# Nanobody variants against a polymerase nucleotidyl transferase domain

The target is a polymerase nucleotidyl transferase domain-containing protein from Sphingobacteriales.

Target sequence: MLVFNHHGHLIPNTNIKSNLLEFQVEFVDKINTPRRYELFAKYNHYSSSLKAVLNELPLLQWIDGSFVTKKAAPGDIDLVTFIDDRSVNLLGGAIEQFKYPFSMEIYGVDAYLVKTYRREDKKYPLYIGDSMYWMNSFDKTQSGRNGKKLPKGFLEIIY

Starting nanobody, numbered sequentially along the chain: QVKLEESGGGLVQAGGSLRLSCAASGSVNSNLVMGWFRQAPGKEREFVADILLFANLEYYADSVKGRFTIYRDNYKNTVYLQMNSLKPEDTAVYYCNAFNWKTLEQYWGQGTQVTVSS

Structure prediction before any mutation:
């Protein structure tokens, strides 16, 4: 069960494990605005398209932004998908459509990718570093007028 | 310094289940990646699964996906490997590993034997 503070932000300020049904119910059906249904449709189109080119492998995603708050009309959906480096290499240039700026141009979502590496790969620290970068970005609001960032949680789901 | 203590190994028939535990003590912090490697006789040590402690991010070798689950107790410095649908090819000594990605130090347990009979 998802918990919100008085600002409408998820708590605790970390990656909160959820699922697609809970994501839809809590942030689309219960809030029930045309903007949220529109954005959720874009998210589904993006994620189903990515899943299809990855031979229907499950997608581990972190979902952030005003969409995962109680805000009635959020601007967009921010997300990161974790994808094995071998899958990324296999797709070559086809992967570019699924990351910013083309993810916004083609699918209308602010999406990024984190390549995962096997533990024995010398690039394994890049996966850790990228994961920490997005955790540090997603676990708080963007700076407000006075430069303050407020703690907030974000969703982790498997699509 | 991180010390790792493994338990839970044993003998099980194919299709069975085991749960391995790795208790960590000492300088345990969120910079650790904890996980499991295994080594069968005459083979090189291979990665099984790990979990990044700062976000509980799980990663699995292809050979164990869908059958093994790694998880931790957030209040204890203990990582578990739930092994289901075990096959004879899963027979190996399983080693707990902790890797501090900031200092690049690694720590290894003594290993626990898992034997899967037909």
């Amino acid at each position: 069960m998802l918990v919100f503070n008085h600002h409408g932000h998820l708590i605790p300020n970390t990656n909160i494990k959820s699922n697609l049904l809970e994501f839809q119910v809590e942030f689309v059906d219960k809030i029930n605005t045309p903007r949220r249904y529109e954005l959720f449709a874009k998210y589904n189109h993006y994620s189903s398209s990515l899943k299809a080119v990855l031979n229907e492998l499950p997608l581990l995603q972190w979902i952030d932004g005003s969409f995962v708050t109680k805000k009635a009309a959020p601007g967009d959906i921010d997300l990161v998908t974790f994808i094995d480096d071998r899958s990324v290499n296999l797709l070559g240039g086809a992967i570019e459509q699924f990351k910013y700026p083309f993810s916004m141009e083609i699918y209308g979502v602010d999406a990024y990718l984190v390549k995962t590496y096997r533990r024995e790969d010398k690039k394994y620290p890049l996966y850790i570093g990228d994961s920490m970068y997005w955790m540090n970005s997603f676990d708080k609001t963007q700076s407000g007028r006075n430069g303050k960032k407020l703690p907030k949680g974000f969703l982790e789901i498997i699509y | 310094q991180v010390k790792l203590e493994e338990s839970g190994g044993g003998l099980v028939q194919a299709g069975g289940s085991l749960r391995l535990s790795c208790a960590a003590s000492g300088s345990v912090n969120s910079n650790l990646v904890m996980g499991w490697f295994r080594q069968a006789p005459g083979k090189e040590r291979e990665f099984v699964a790990d979990i990044l402690l700062f976000a509980n991010l799980e990663y699995y070798a292809d050979s164990v996906k869908g059958r093994f689950t790694i998880y931790r107790d957030n209040y204890k410095n203990t990582v578990y490997l739930q092994m289901n649908s075990l096959k004879p090819e899963d027979t190996a000594v399983y080693y707990c590993n902790a890797f501090n990605w900031k200092t690049l130090e690694q720590y290894w347990g003594q290993g626990t034997q898992v034997t899967v009979s037909s």

Every structure and binding outcome here is computed, with nothing measured experimentally.

## A55->L

The binder's A55, in CDR2, rests against target W62 and hydrogen-bonds to N15 through its backbone. With leucine, predicted binding is much weaker, and the starting design remains the baseline. No reliable binding arrangement emerges, perhaps because leucine needs more room than this spot offers.

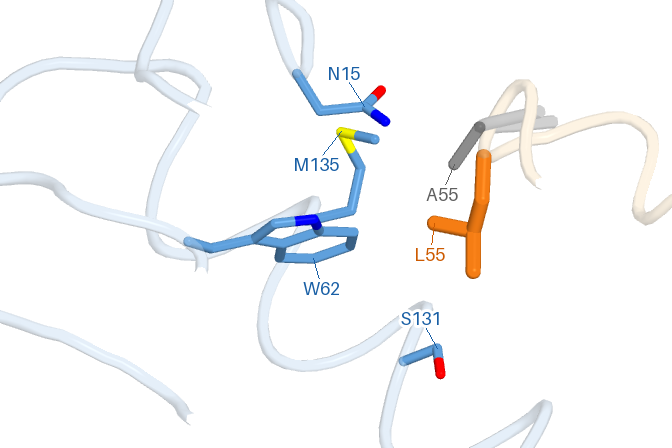
A55->L near target N15, W62, S131 and M135, with the old side chain gray, the new one orange and target residues blue. The close-ups each come from a single predicted structure, whose polar contacts are dashed; the text goes by what most predictions agree on, which may be fewer bonds.

## W101->Y

In CDR3, W101 lies against I128 and M132 on a target helix. Predicted binding is essentially unchanged with tyrosine, so the baseline keeps W101. Y101 meets the same residues, suggesting that a smaller aromatic ring covers this nonpolar patch adequately.

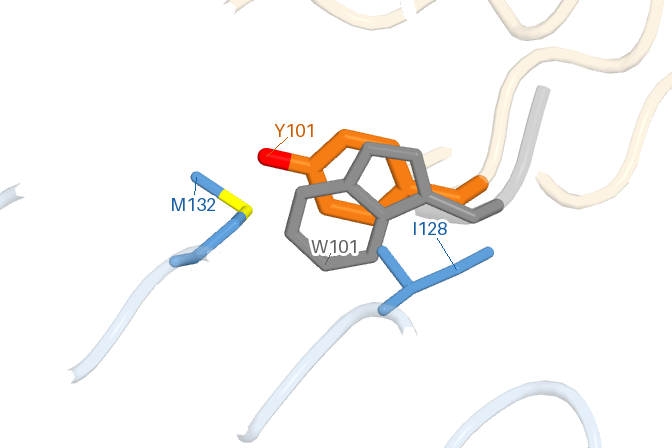
W101->Y beside target I128 and M132.

## D50->N and E58->Y

Both CDR2 acids form salt bridges, D50 with target R119 and E58 with K17, and D50 also hydrogen-bonds to Y124. The variant is predicted to bind far worse and is dropped. Its placement on the target is uncertain. Removing the negative charges is a plausible cause, though either change could be responsible.

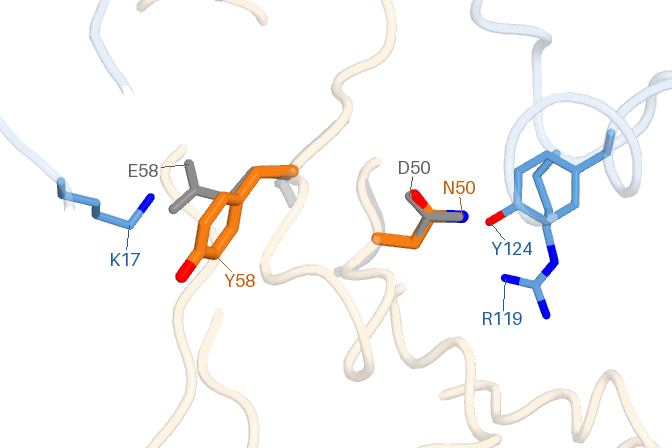
D50->N and E58->Y overlaid on the earlier pose, with target K17, R119 and Y124.

## D50->E

This change lengthens the acid that pairs with target R119 and hydrogen-bonds to Y124. Predicted binding is stronger, and E50 enters the baseline. Glutamate keeps both interactions and also nestles against Y124, although the binder's F47 loses touch with R119. The extra methylene probably adds packing while preserving the charge pair.

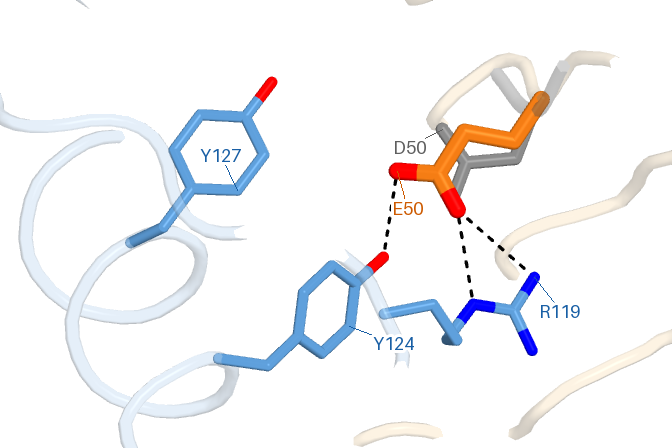
D50->E with target R119, Y124 and Y127.

## A55->G and W101->F

Two side chains shrink: A55, which touches target W62 and bonds to N15, and W101, which covers I128 and M132. Together the changes are expected to hurt badly, and neither is kept. G55 retains the backbone bond but loses W62, while F101 keeps both partners. The missing methyl group and glycine's flexibility are suspects, but the pairing leaves the cause open.

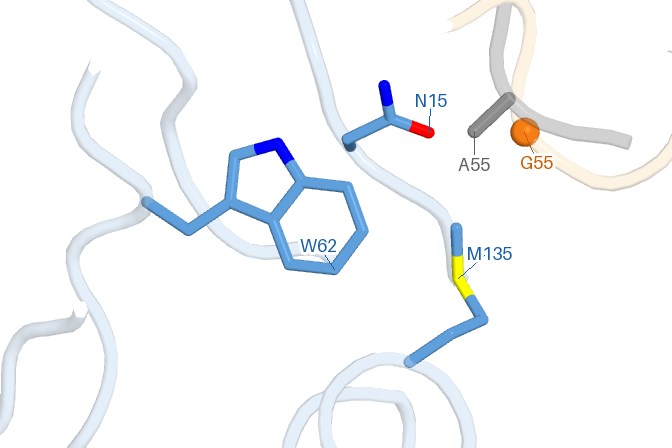
A55->G with target N15, W62 and M135.

## F99->L and Q106->E

In CDR3, F99 leans on target R119 and Y124, while Q106 only grazes R119. This variant is predicted to bind better and becomes the baseline. L99 keeps R119 but gives up Y124, and E106 forms a salt bridge with R119. Another acid beside the positive arginine makes chemical sense, though this pair alone cannot assign the credit.

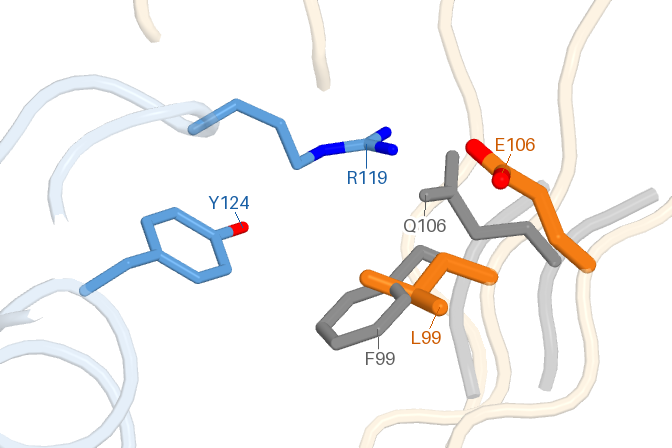
F99->L and Q106->E beside target R119 and Y124.

## Y59->W

Y59, in CDR2, hydrogen-bonds to target D84 and touches T116 and R118. Tryptophan weakens predicted binding, so tyrosine stays. W59 contacts L60, F82, T116 and Y127, hydrogen-bonding to the last. However, the D84 and R118 contacts vanish, as does a salt bridge from binder D62 to target R86. The new packing apparently fails to repay those losses.

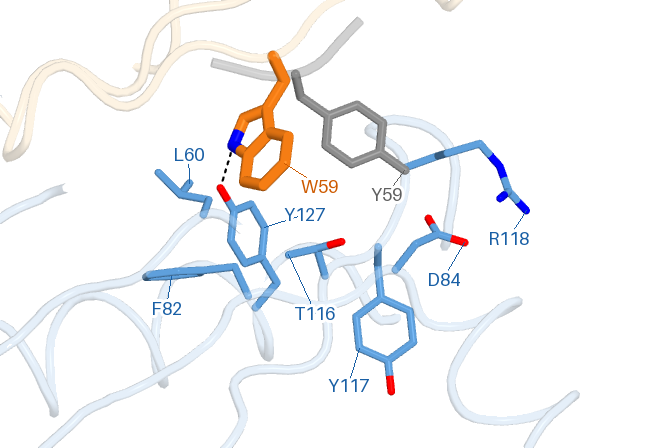
Y59->W among target L60, F82, D84, T116, Y117, R118 and Y127.

## E50->W and L99->F

E50 engages target R119 and Y124, and L99 also touches R119. Predicted binding falls sharply with the two aromatics, and the baseline stands. The variant finds no dependable position on the target. Because earlier baselines accommodated F99, the likelier cause is W50, which replaces a charge partner with a bulky ring.

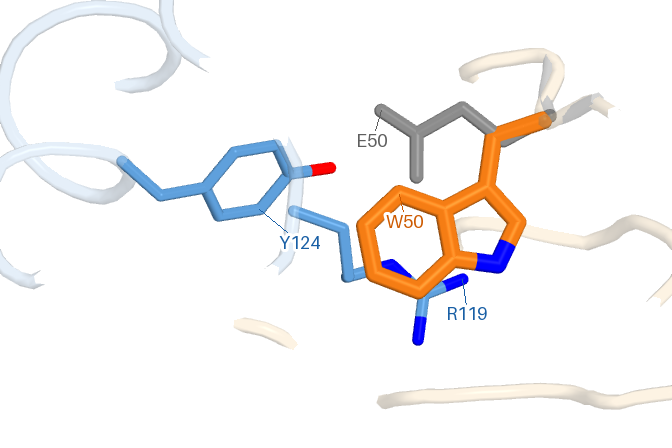
E50->W overlaid on the earlier pose, with target R119 and Y124.

## W101->Y with E50, L99 and E106 present

W101 still rests on target I128 and M132 in the updated baseline. Tyrosine again makes little predicted difference and is not adopted. It preserves both contacts, supporting the idea that either ring suits this surface.

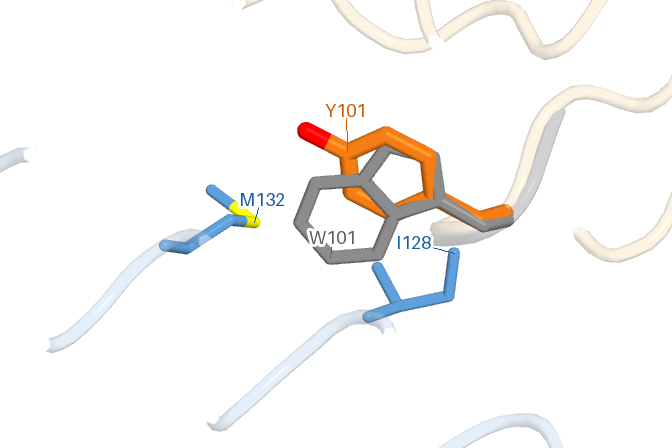
W101->Y against target I128 and M132.

## L57->I

CDR2's L57 sits against W62 and F82, aromatic residues on the target's strands. Its isomer is predicted to bind much worse, so leucine remains. I57 keeps W62 but loses F82, and the binder's Y59 and D62 lose their bonds to target D84 and R86. W101 gains a contact with G129. Isoleucine branches closer to the backbone, which may shorten its reach and shift the binder.

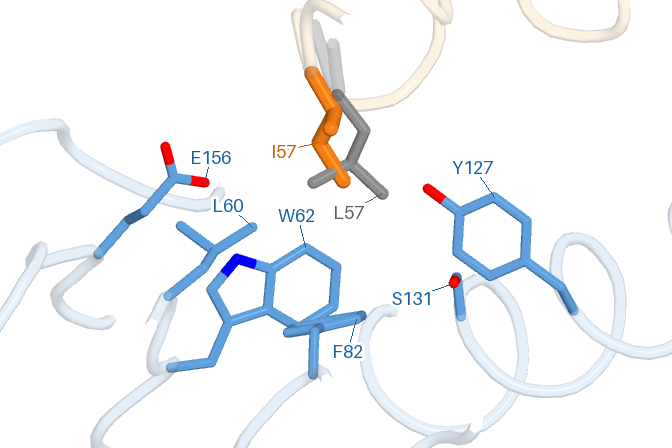
L57->I among target L60, W62, F82, Y127, S131 and E156.

## E50->D and L104->V

E50 bonds to target R119 and Y124 and lies against the latter, whereas CDR3's L104 has no consistent partner. The combination is expected to hurt and is set aside. D50 keeps the polar bonds but loses the packing on Y124, and V104 remains unengaged. This agrees with the earlier preference for glutamate, although V104 could also contribute.

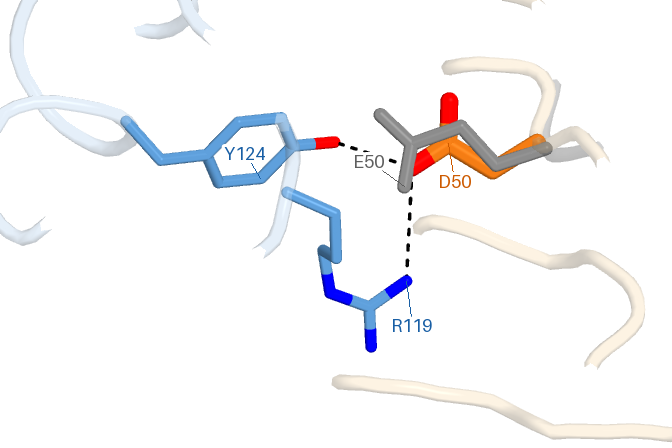
E50->D with target R119 and Y124.

## L57->I and L99->I

L57 contacts target W62 and F82, and L99 contacts R119. With isoleucine at both positions, predicted binding is far weaker, and both leucines stay. I99 still touches R119, but the F82, D84 and R86 interactions disappear again. A new backbone bond from binder N56 to target K17 evidently cannot compensate. Since L57->I alone causes a large drop, this says little about I99.

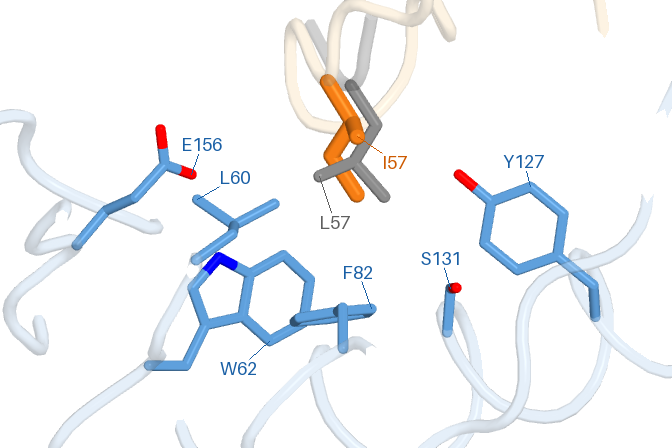
L57->I with target L60, W62, F82, Y127, S131 and E156.

## N97->E and L99->Q

Both CDR3 residues meet target R119, N97 through a hydrogen bond and L99 through packing. The variant is predicted to bind worse and is not carried forward. E97 forms a salt bridge and Q99 a hydrogen bond with R119, but the binder's E106 and F37 lose their hold on it. One arginine can satisfy only so many partners, so the new groups may simply compete with existing ones.

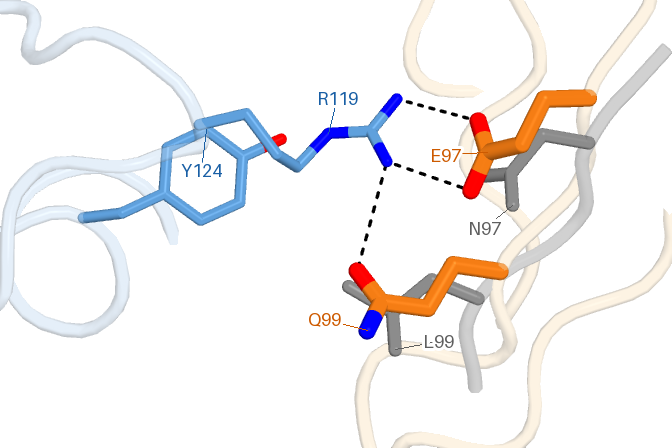
N97->E and L99->Q near target R119 and Y124.

## L52->I

L52, in CDR2, lies against Y127 and I128 on the target helix. Predicted binding holds about steady, leaving the baseline as it is. I52 keeps both partners. Nearby, E50 trades its Y124 packing for a salt bridge with target R118, and the backbone bond to N15 passes from A55 to N56. These exchanges seem to balance out.

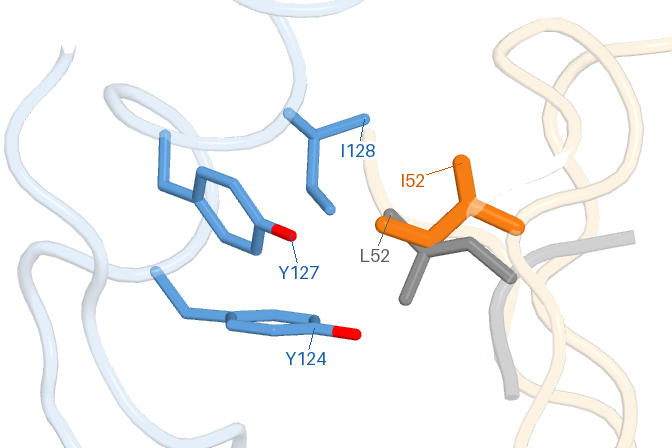
L52->I beside target Y124, Y127 and I128.

## L52->P

The same leucine, touching target Y127 and I128, now becomes proline. Predicted binding is much stronger, and P52 joins the baseline. Proline itself makes no lasting target contact. Instead, binder V33 and F54 reach I128, and N56 takes over the N15 bond, while F37 loses R119 and Y59 loses D84. Proline restricts the backbone and may hold CDR2 in a favorable shape, but the contacts alone do not explain so large a gain.

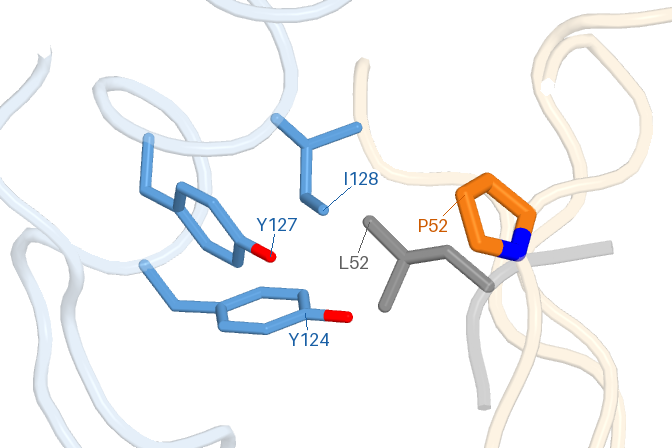
L52->P beside target Y124, Y127 and I128.

## L99->F

In this baseline, L99 touches both R119 and Y124 of the target. Phenylalanine leaves predicted binding much the same, so leucine is retained. F99 keeps Y124 and swaps R119 for P125, which binder L104 now also touches. Either hydrophobic residue seems adequate, hinting that E106 drove the earlier paired gain, although the background differs.

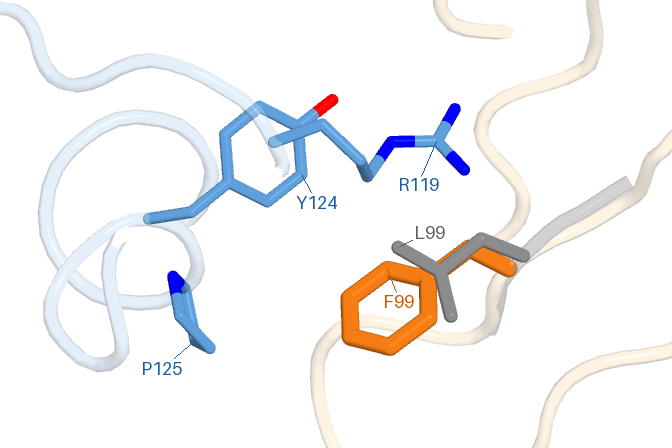
L99->F with target R119, Y124 and P125.

## F54->V

CDR2's F54 spreads across target I128, S131, M132 and M135. Valine is expected to hurt severely and is rejected. It only brushes the methionines, and neighboring A55 loses target W62. The large ring probably both covers the helix surface and steadies the loop.

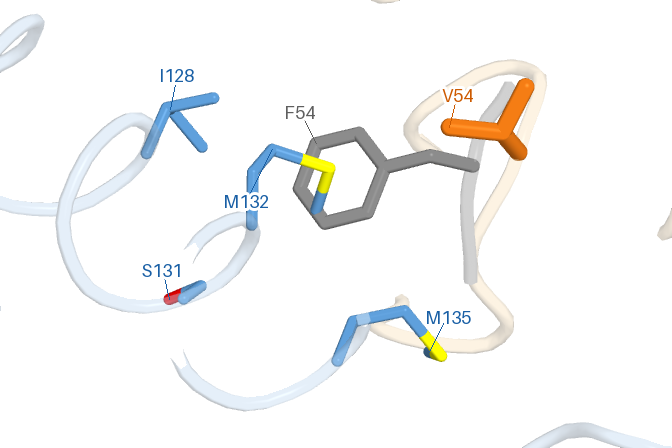
F54->V against target I128, S131, M132 and M135.

## What the target wants from a binder

The best design carries D50->E, L52->P, F99->L and Q106->E, and is predicted to bind far better than the starting nanobody, with a confidently modelled interface.

Final sequence: QVKLEESGGGLVQAGGSLRLSCAASGSVNSNLVMGWFRQAPGKEREFVAEIPLFANLEYYADSVKGRFTIYRDNYKNTVYLQMNSLKPEDTAVYYCNALNWKTLEEYWGQGTQVTVSS

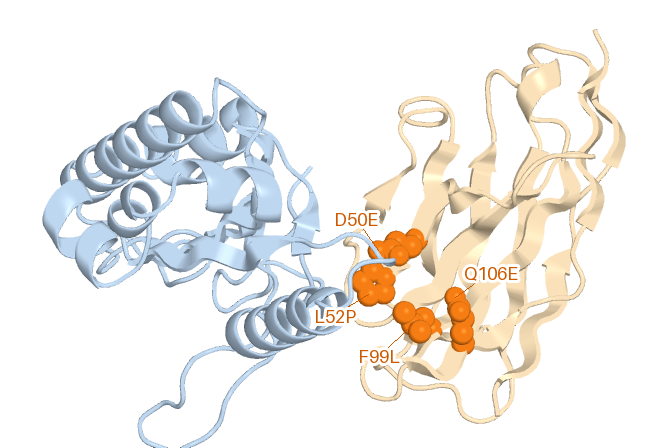
The final complex, with the target pale blue, the binder pale orange and the changed side chains as orange spheres.

Around target R119, the predictions favor glutamate at binder position 50, which also engages Y124, supported by E106, N97 and leucine or phenylalanine at 99. On the target helix bearing I128 and M132, they favor a large ring at 54 and tryptophan or tyrosine at 101. Proline is preferred at 52, apparently for loop shape.

Against the target's strands, the predictions favor a small alanine at 55 beside W62 and leucine at 57 reaching W62 and F82. In the final model, the binder's N56 backbone bonds to N15 and K17, E58 pairs with K17, and Y59 hydrogen-bonds to R118.

The single changes to avoid are valine at 54, leucine at 55, isoleucine at 57 and tryptophan at 59. Evidence from paired changes also argues, less directly, against removing the charge at 50 or 58, using glycine at 55, or crowding more polar groups around R119.